Designing a nanobody against a DUF861 protein

A methionine sits amid the greasy side chains of a strand-built surface on the target, a DUF861 domain-containing protein from a Solirubrobacterales bacterium. The binder is a nanobody (VHH), numbered sequentially rather than by an antibody scheme. All complexes here are computer models, and all outcomes are predictions rather than measurements.

Target: MNRHPVLEDLTPDPPEPDQIVSGTPEISELTLLEASDGSVAGLWQLTPGVVTDTEVEESFMVITGNGRVLFEDGSELKLAPGVIHHFEGGEKTTWEIDETLLKAYWIR

Starting binder: EVQLVESGGGQVETGGSLRLSCQASGSEQSNTLSAWFRQRPGKEREFVATIMNHDVSDTYGSSVKGRFTISRDNAKSTVYLQMNSLKPEDTAVYYCYALLLFTTSWGQGTQVTVSS

A model of the two together, with the target as the first chain:
């Protein structure tokens, strides 16, 4: 049974209050695959606003939306459909979302 | 290791059509999504289209929306890009991409040339 999982199947996973810098951003997610070794692939959605996070090792591609990720060293990753990025893990990030962002990701 | 092999490129006149294929060797069952990217002469690689391994929304770059369609045939481990109403600015090397459960993979690319 196949269907569009983005809006109908995502489950709220709200940010902790101390992660919210501005706005009323909401996080939701859907796990699509889970391997026996604990690796996970899924969808992650973040609505407009600004949140902070500490990243795990993860690869992702943006499906829809736009915004940016700011890193501690002042560098920036622009987010737009098709942007691909790999976090090594441990990066402290700020996500500034202009239009609701949907990404596909995997984590080992 | 998963390998992706693109085919279907070639030369076509403006307004014409081509269908690109991307065949995966190995386990496509682990794919989270498949995508097409392209690199036009002198430009950075840009997003063309993506489709999830299951029946998930397909998303397109603004320059190709309405003209290109991404699809898949899981029995053949193949992702397709149907390109219609081609323009000279669609001339590029087209790359297949897969985000897999354990890794990511790129194909070697296939040249598409659209003549005026």
């Amino acid at each position: 049974m196949n269907r569009h999982p983005v809006l109908e199947d995502l489950t709220p996973d709200p940010p902790e209050p101390d992660q919210i810098v501005s706005g009323t951003p909401e996080i939701s997610e859907l796990t699509l695959l889970e391997a026996s070794d604990g690796s996970v692939a899924g969808l992650w959605q973040l609505t407009p606003g600004v949140v902070t996070d500490t990243e795990v090792e993860e690869s992702f591609m943006v499906i829809t939306g736009n915004g940016r990720v700011l890193f501690e060293d002042g560098s920036e990753l622009k987010l737009a459909p098709g942007v691909i990025h790999h976090f090594e893990g441990g990066e402290k990030t700020t996500w500034e979302i202009d239009e609701t962002l949907l990404k596909a990701y995997w984590i080992r | 290791e998963v390998q992706l092999v693109e085919s279907g490129g070639g030369q076509v006149e403006t307004g014409g059509s081509l269908r690109l294929s991307c065949q995966a060797s190995g386990s496509e069952q682990s794919n989270t999504l498949s995508a097409w990217f392209r690199q036009r002469p002198g430009k950075e690689r840009e997003f063309v289209a993506t489709i999830m391994n299951h029946d998930v929304s397909d998303t397109y770059g603004s320059s190709v929306k309405g003209r290109f369609t991404i699809s898949r045939d899981n029995a053949k481990s193949t992702v397709y890009l149907q390109m219609n109403s081609l323009k000279p600015e669609d001339t590029a090397v087209y790359y297949c991409y897969a985000l897999l459960l354990f890794t990511t993979s790129w194909g070697q690319g296939t040249q598409v040339t659209v003549s005026s």

Replacements are always in the binder. Each design is made from and compared with the current lead, initially the starting binder.

1. Problem: Tyrosine goes in place of Asp55, a CDR2 residue that grazes target His4 and Pro5. Is predicted binding tighter or looser? Solution: Neither, really. The ring rests on target Val6, but binder Leu101 leaves target Val40, perhaps cancelling the gain.

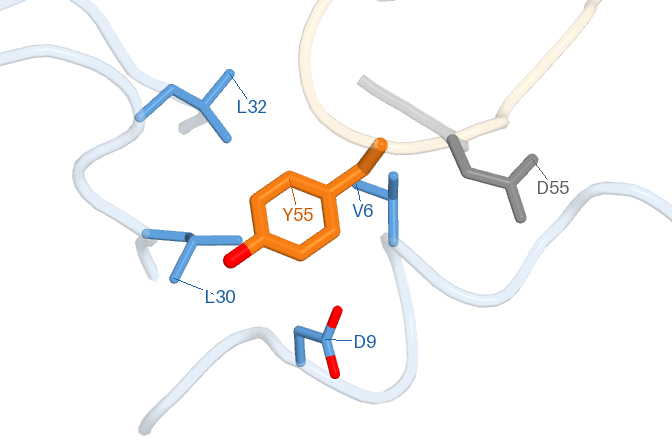
Tyrosine in place of Asp55 near target Val6 and Asp9, with the old side chain gray, the new one orange and target residues blue. Only one of the repeated predictions is pictured each time, with dashes for its possible hydrogen bonds; some don't hold up in repeat predictions, and the text doesn't count them.

2. Problem: Glutamate goes in place of Asp55, glycine in place of Tyr97 and valine in place of Leu100. In CDR3, Tyr97 lies on target Met61 and Ile84, while Leu100 skims target Trp106. Does stronger predicted binding result? Solution: No, it roughly matches the lead. None of the new residues holds a contact, but the binder shifts, and fresh packing by its Leu33 and Phe37 may compensate.

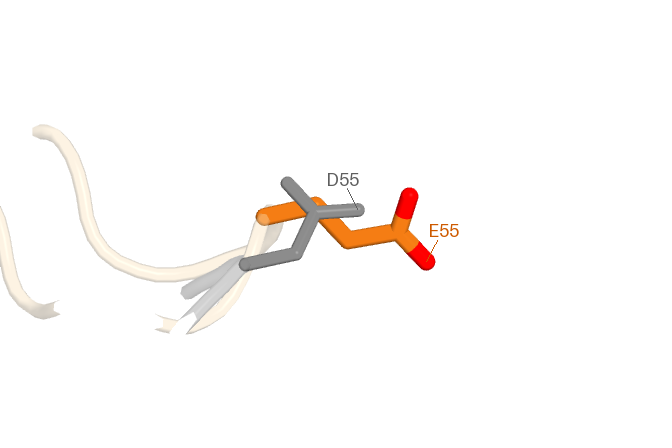
Glutamate in place of Asp55, with no target residue close enough to draw.

3. Problem: Arginine goes in place of Ser57, leucine in place of Tyr97 and asparagine in place of Leu99. Ser57 hydrogen-bonds to target His4, Tyr97 covers target Met61 and Ile84, and Leu99 meets target Ala104, Tyr105 and Trp106. True or false: predicted binding changes very little. Solution: False; it deteriorates, and no reliable pose emerges. Polar asparagine may suit that hydrophobic patch poorly, though any of the three could be responsible.

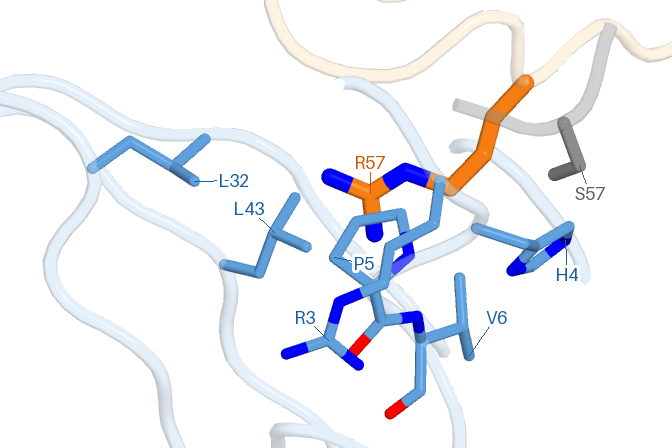
Arginine in place of Ser57, overlaid on the lead's pose near target Arg3, His4 and Pro5.

4. Problem: Leucine goes in place of Met52, which lies against target Leu43 and Ile63. Is this a stronger or weaker binder in the model? Solution: Stronger, and it becomes the current lead. Leucine keeps both partners, while binder Leu33, His54 and Leu99 gain target Ala104, Val6 and Ser59, respectively. A branched, less flexible side chain probably seats CDR2 better.

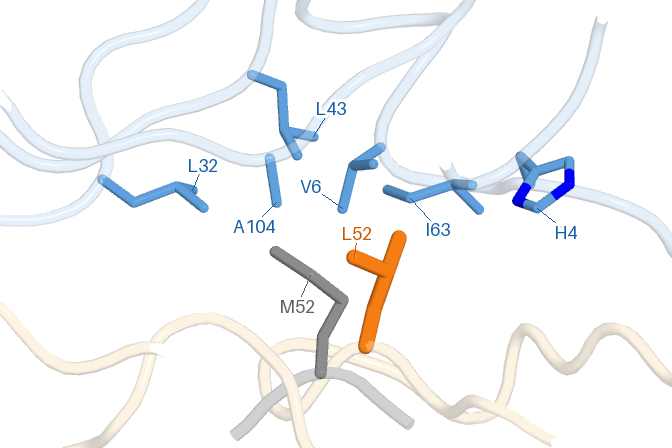
Leucine in place of Met52, beside target Leu43 and Ile63.

5. Problem: Tyrosine goes in place of Leu99, isoleucine in place of Thr103 and serine in place of Thr104. Leu99 contacts target Ser59, Ala104 and Tyr105; the threonines only brush the target. Could this boost affinity? Solution: No, the prediction is weaker binding. Tyr99 reaches target Ala41, Ala104 and Trp106 and hydrogen-bonds to the Tyr105 backbone, while the other two hold no contact. The binder moves and loses contacts elsewhere, possibly the price of accommodating that hydroxyl.

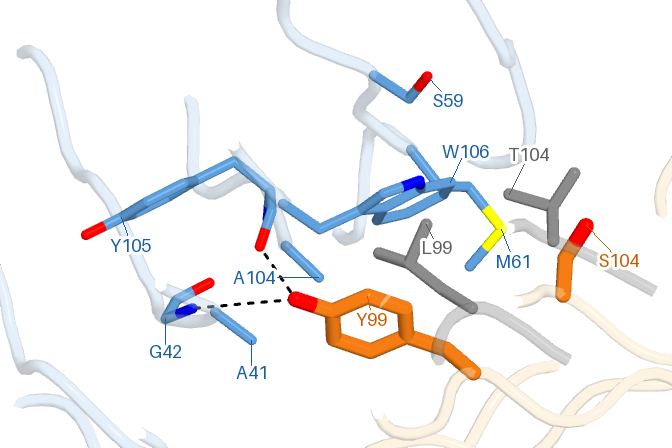
Tyrosine in place of Leu99 and serine in place of Thr104, near target Ala104, Tyr105 and Trp106.

6. Problem: Tyrosine goes in place of Leu33, glycine in place of Ser57 and phenylalanine in place of Tyr97. Binder Leu33, in CDR1, touches target Met61, Ile63 and Ala104; the other two touch target His4 and the Met61–Ile84 pair, respectively. Tighter or looser in the model? Solution: Looser. Phe97 keeps its partners, but Gly57 releases His4. Tyr33 abandons Met61 and Ile63 and hydrogen-bonds to the target backbone at Gly42 and Tyr105. The pose changes, suggesting the ring may be too large for leucine's spot.

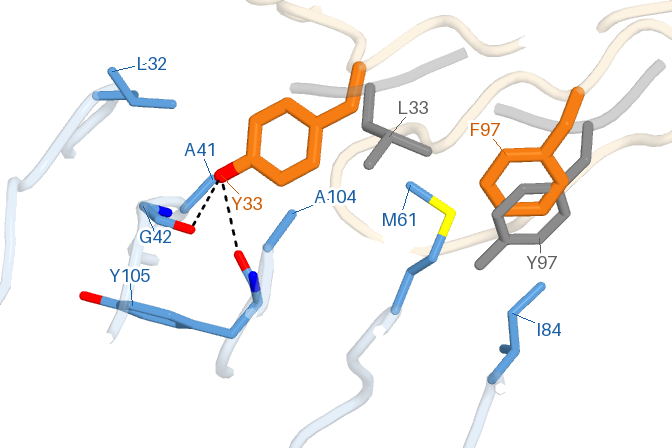
Tyrosine in place of Leu33 and phenylalanine in place of Tyr97, with target Gly42, Met61, Ile84 and Tyr105.

7. Problem: Proline goes in place of Ser57, phenylalanine in place of Leu99 and serine in place of Leu100. These positions meet, respectively, target His4, the patch around target Ala104 and, faintly, target Trp106. Does this bring stronger predicted binding? Solution: No, it matches the lead. Pro57 loses His4, Phe99 settles on Ala104 and Trp106, and Ser100 stays peripheral. The ring's packing may offset the losses.

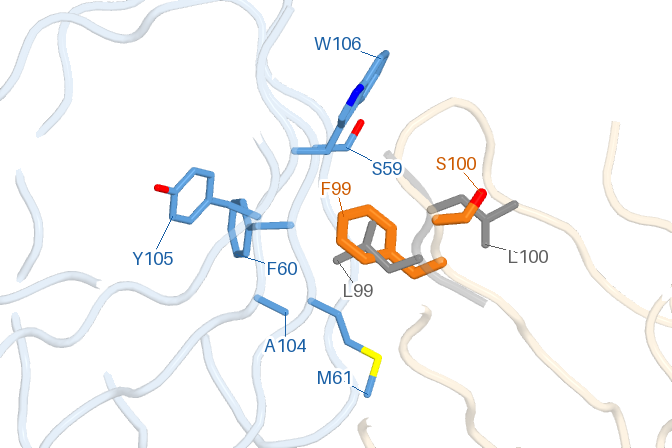
Phenylalanine in place of Leu99 and serine in place of Leu100, near target Ala104 and Trp106.

8. Problem: Glycine goes in place of Leu52, the partner of target Leu43 and Ile63. True or false: modelled binding hardly changes. Solution: False; it deteriorates sharply, with no dependable pose. Removing the side chain probably leaves a hydrophobic gap and loosens CDR2.

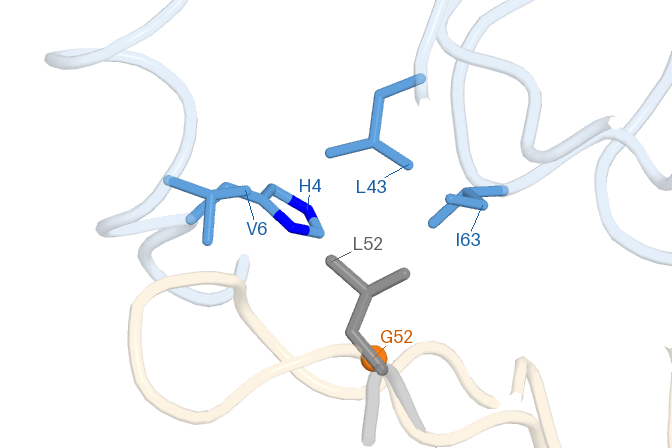
Glycine in place of Leu52, overlaid on the lead's pose beside target Leu43 and Ile63.

9. Problem: Tyrosine goes in place of Leu52, glycine in place of Ser57 and isoleucine in place of Phe102. The old residues contact target Leu43 and Ile63, His4, and Ala35 and Ser39, respectively. Is the predicted binding stronger or weaker? Solution: Much weaker, and the model finds no convincing pose. Tyrosine may overfill the space leucine fits, but its effect is not isolated.

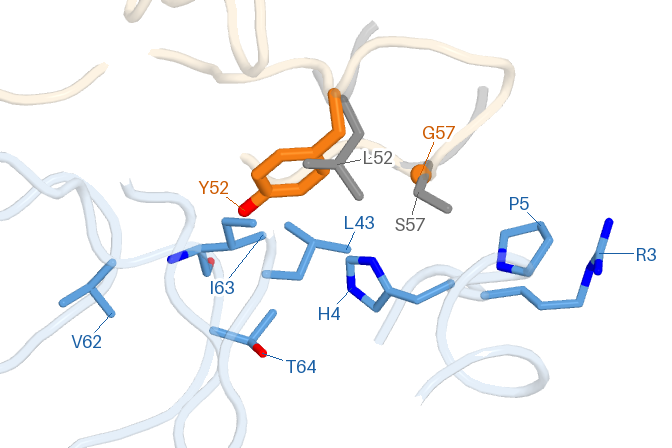
Tyrosine in place of Leu52 and glycine in place of Ser57, overlaid on the lead's pose near target His4, Leu43 and Ile63.

10. Problem: Proline goes in place of Leu100, which only skims target Trp106. Could this boost affinity? Solution: No, it is expected to reduce it. Proline also skims Trp106, but the binder shifts, and its Leu33, Leu52 and Asp55 each lose a contact. Proline's restricted backbone probably distorts CDR3.

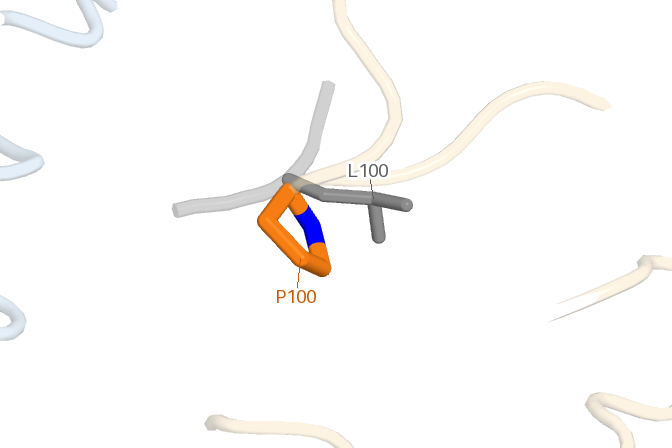
Proline in place of Leu100, with no target residue within drawing range.

11. Problem: Valine goes in place of Thr50, which rests on target Met61. Is computed binding tighter or looser? Solution: Looser. Valine loses Met61, the pose moves, and binder Phe37, Phe47 and Leu52 shed contacts. The two side chains are similar in size, so threonine's hydroxyl may matter, although it shows no hydrogen bond to the target.

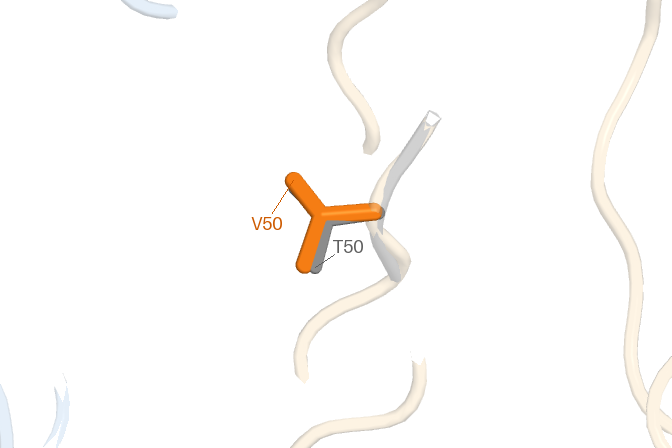
Valine in place of Thr50, with no target residue near enough to show.

12. Problem: Methionine goes in place of Leu101, which touches target Leu33, Ala35 and Ser39 through Ala41. Does predicted binding strengthen? Solution: No, it stays about level. Methionine lies along target Leu33 through Ala35, and its backbone hydrogen-bonds to target Trp106, apparently an even trade.

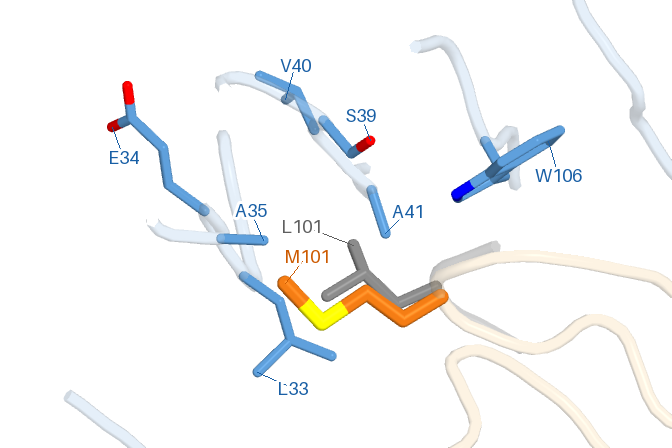
Methionine in place of Leu101, near target Leu33, Glu34, Ala35 and Trp106.

13. Problem: Aspartate goes in place of Thr103, at the fringe of target Trp106. True or false: predicted binding changes very little. Solution: True. Aspartate is equally peripheral, so its charge probably stays in water.

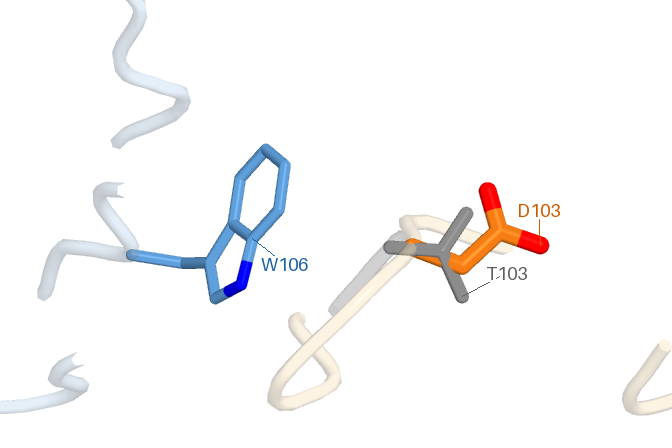
Aspartate in place of Thr103, near target Trp106.

14. Problem: Alanine goes in place of Thr50, the neighbor of target Met61. Stronger or weaker in the model? Solution: Weaker. Alanine scarcely reaches Met61. Taken with the valine result, this suggests that both threonine's size and its hydroxyl count.

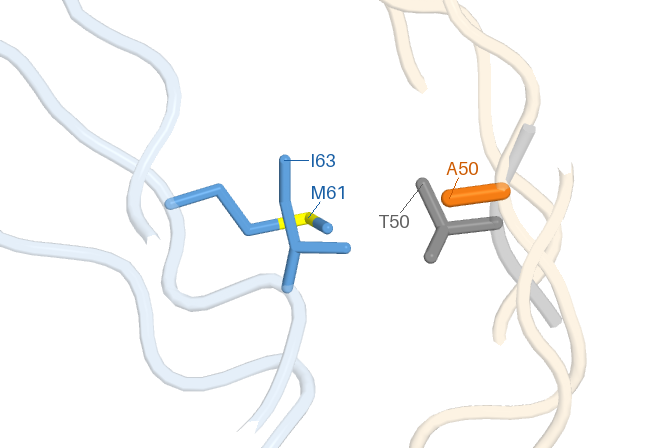
Alanine in place of Thr50, near target Met61 and Ile63.

15. Problem: Valine goes in place of Thr32, a CDR1 residue loosely touching target Leu32, Leu33, Ala41, Gly42 and Ala104. Could this boost affinity? Solution: Yes, a large boost is predicted, making this the current lead. Valine packs against target Leu33 and Ala41, while binder His54 gains target Leu30 and a hydrogen bond to target Asp9. These nonpolar surroundings probably prefer a methyl to a hydroxyl.

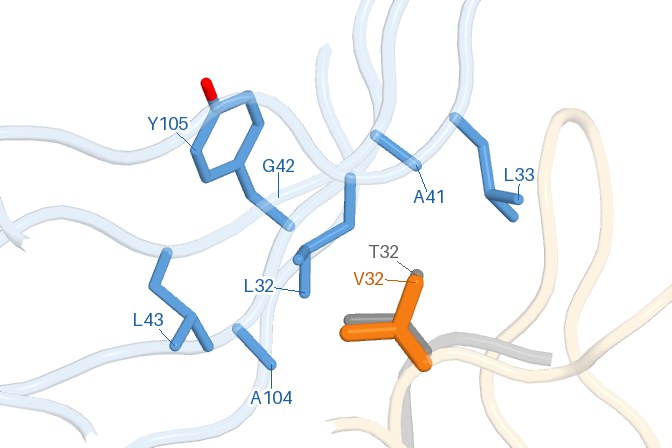
Valine in place of Thr32, among target Leu32, Leu33, Ala41 and Gly42.

16. Problem: Arginine goes in place of His54, phenylalanine in place of Leu99 and aspartate in place of Thr104. His54 bonds to target Asp9 and touches Leu30 and Leu32; Leu99 contacts target Phe60 and Ala104 through Trp106; Thr104 grazes target Trp106. Is predicted binding tighter or looser? Solution: Tighter, and all three carry forward into the new lead. Arg54 forms a salt bridge with Asp9, Phe99 adds target Ser59, and Asp104 stays peripheral, though binder Val32 loses its packing. Charge pairing and broader ring contact may both help; neither is tested alone.

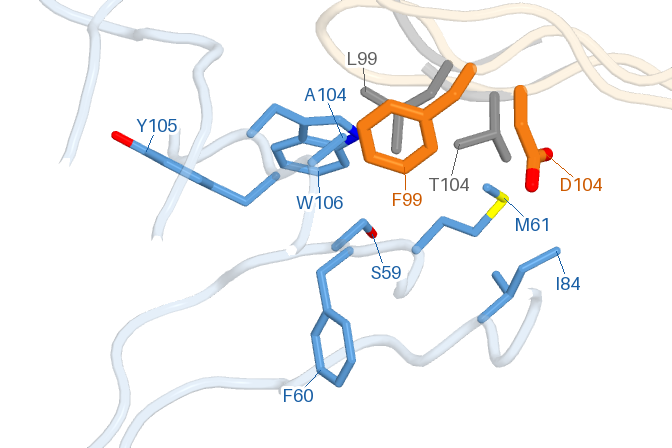
Phenylalanine in place of Leu99 and aspartate in place of Thr104, with target Ser59, Phe60, Ile84 and Trp106.

17. Problem: Arginine goes in place of Leu33, glycine in place of Ser57 and glutamine in place of Asp58. Binder Leu33 covers target Met61, Ile63 and Ala104. Ser57 holds target His4 and Val6, and Asp58 makes a salt bridge with target Arg3 plus backbone hydrogen bonds. Does stronger predicted binding result? Solution: No, it weakens greatly, leaving no trustworthy pose. Burying a charge and removing the salt bridge are both plausible causes.

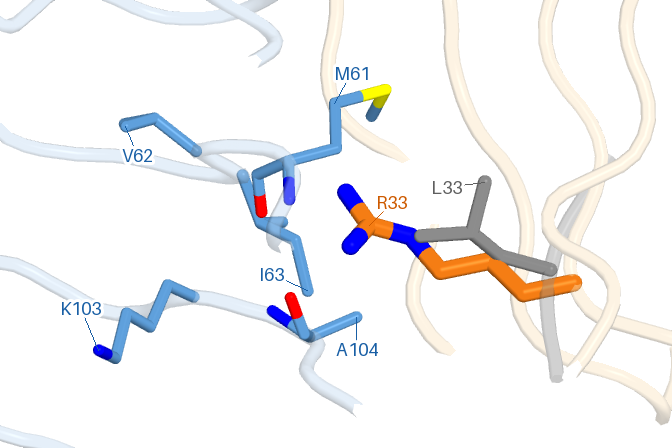
Arginine in place of Leu33, overlaid on the lead's pose near target Met61, Ile63 and Ala104.

18. Problem: Methionine goes in place of Asp55, valine in place of Leu100 and leucine in place of Thr103. Asp55 touches target Val6, close to the like charge of Asp9; the others skim target Trp106. True or false: predicted binding changes very little. Solution: False; it deteriorates greatly. Met55 spreads over target Pro5, Val6, Leu7 and Leu43, while the other two make little or no contact. Binder Leu33, Leu52 and Ser57 each lose a partner, but the contacts do not explain so large a drop.

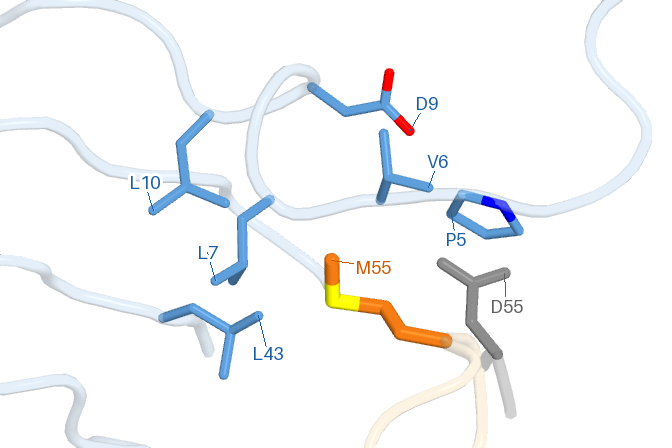
Methionine in place of Asp55, near target Pro5, Val6, Leu7 and Leu43.

The best overall is design 16, predicted to bind far better than the starting binder. It carries Val32, Leu52, Arg54, Phe99 and Asp104.

Final binder: EVQLVESGGGQVETGGSLRLSCQASGSEQSNVLSAWFRQRPGKEREFVATILNRDVSDTYGSSVKGRFTISRDNAKSTVYLQMNSLKPEDTAVYYCYAFLLFTDSWGQGTQVTVSS

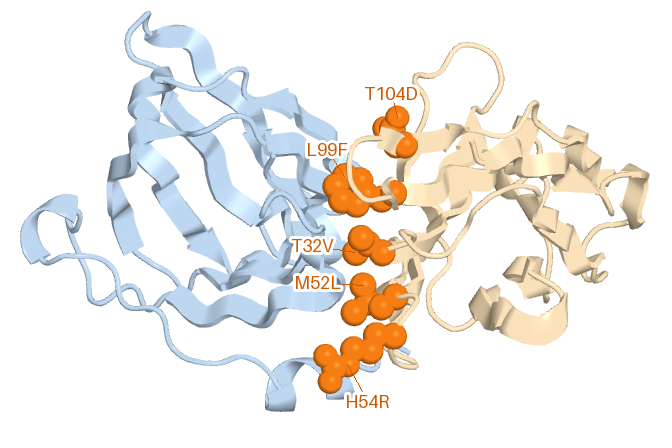
The final complex, with the target pale blue, the binder pale orange and the changed side chains as orange spheres.

The predictions favor close-fitting cover for the target's hydrophobic strands. Binder Leu33, Thr50 and Tyr97 surround target Met61, though Tyr97 appears replaceable. Binder position 52 favors leucine against target Leu43, position 32 favors valine, and position 99 accepts leucine or phenylalanine on target Ala104 through Trp106, with binder Leu101 and Phe102 alongside. At the polar edge, the best model pairs binder Arg54 with target Asp9 and binder Asp58 with target Arg3, while binder Ser57 hydrogen-bonds to the target backbone.

The predictions argue against glycine at binder position 52, proline at 100, and valine or alanine at 50. Tyrosine or arginine at 33, tyrosine at 52, tyrosine or asparagine at 99, methionine at 55 and glycine at 57 are also suspect, although each appears only in combination with other replacements.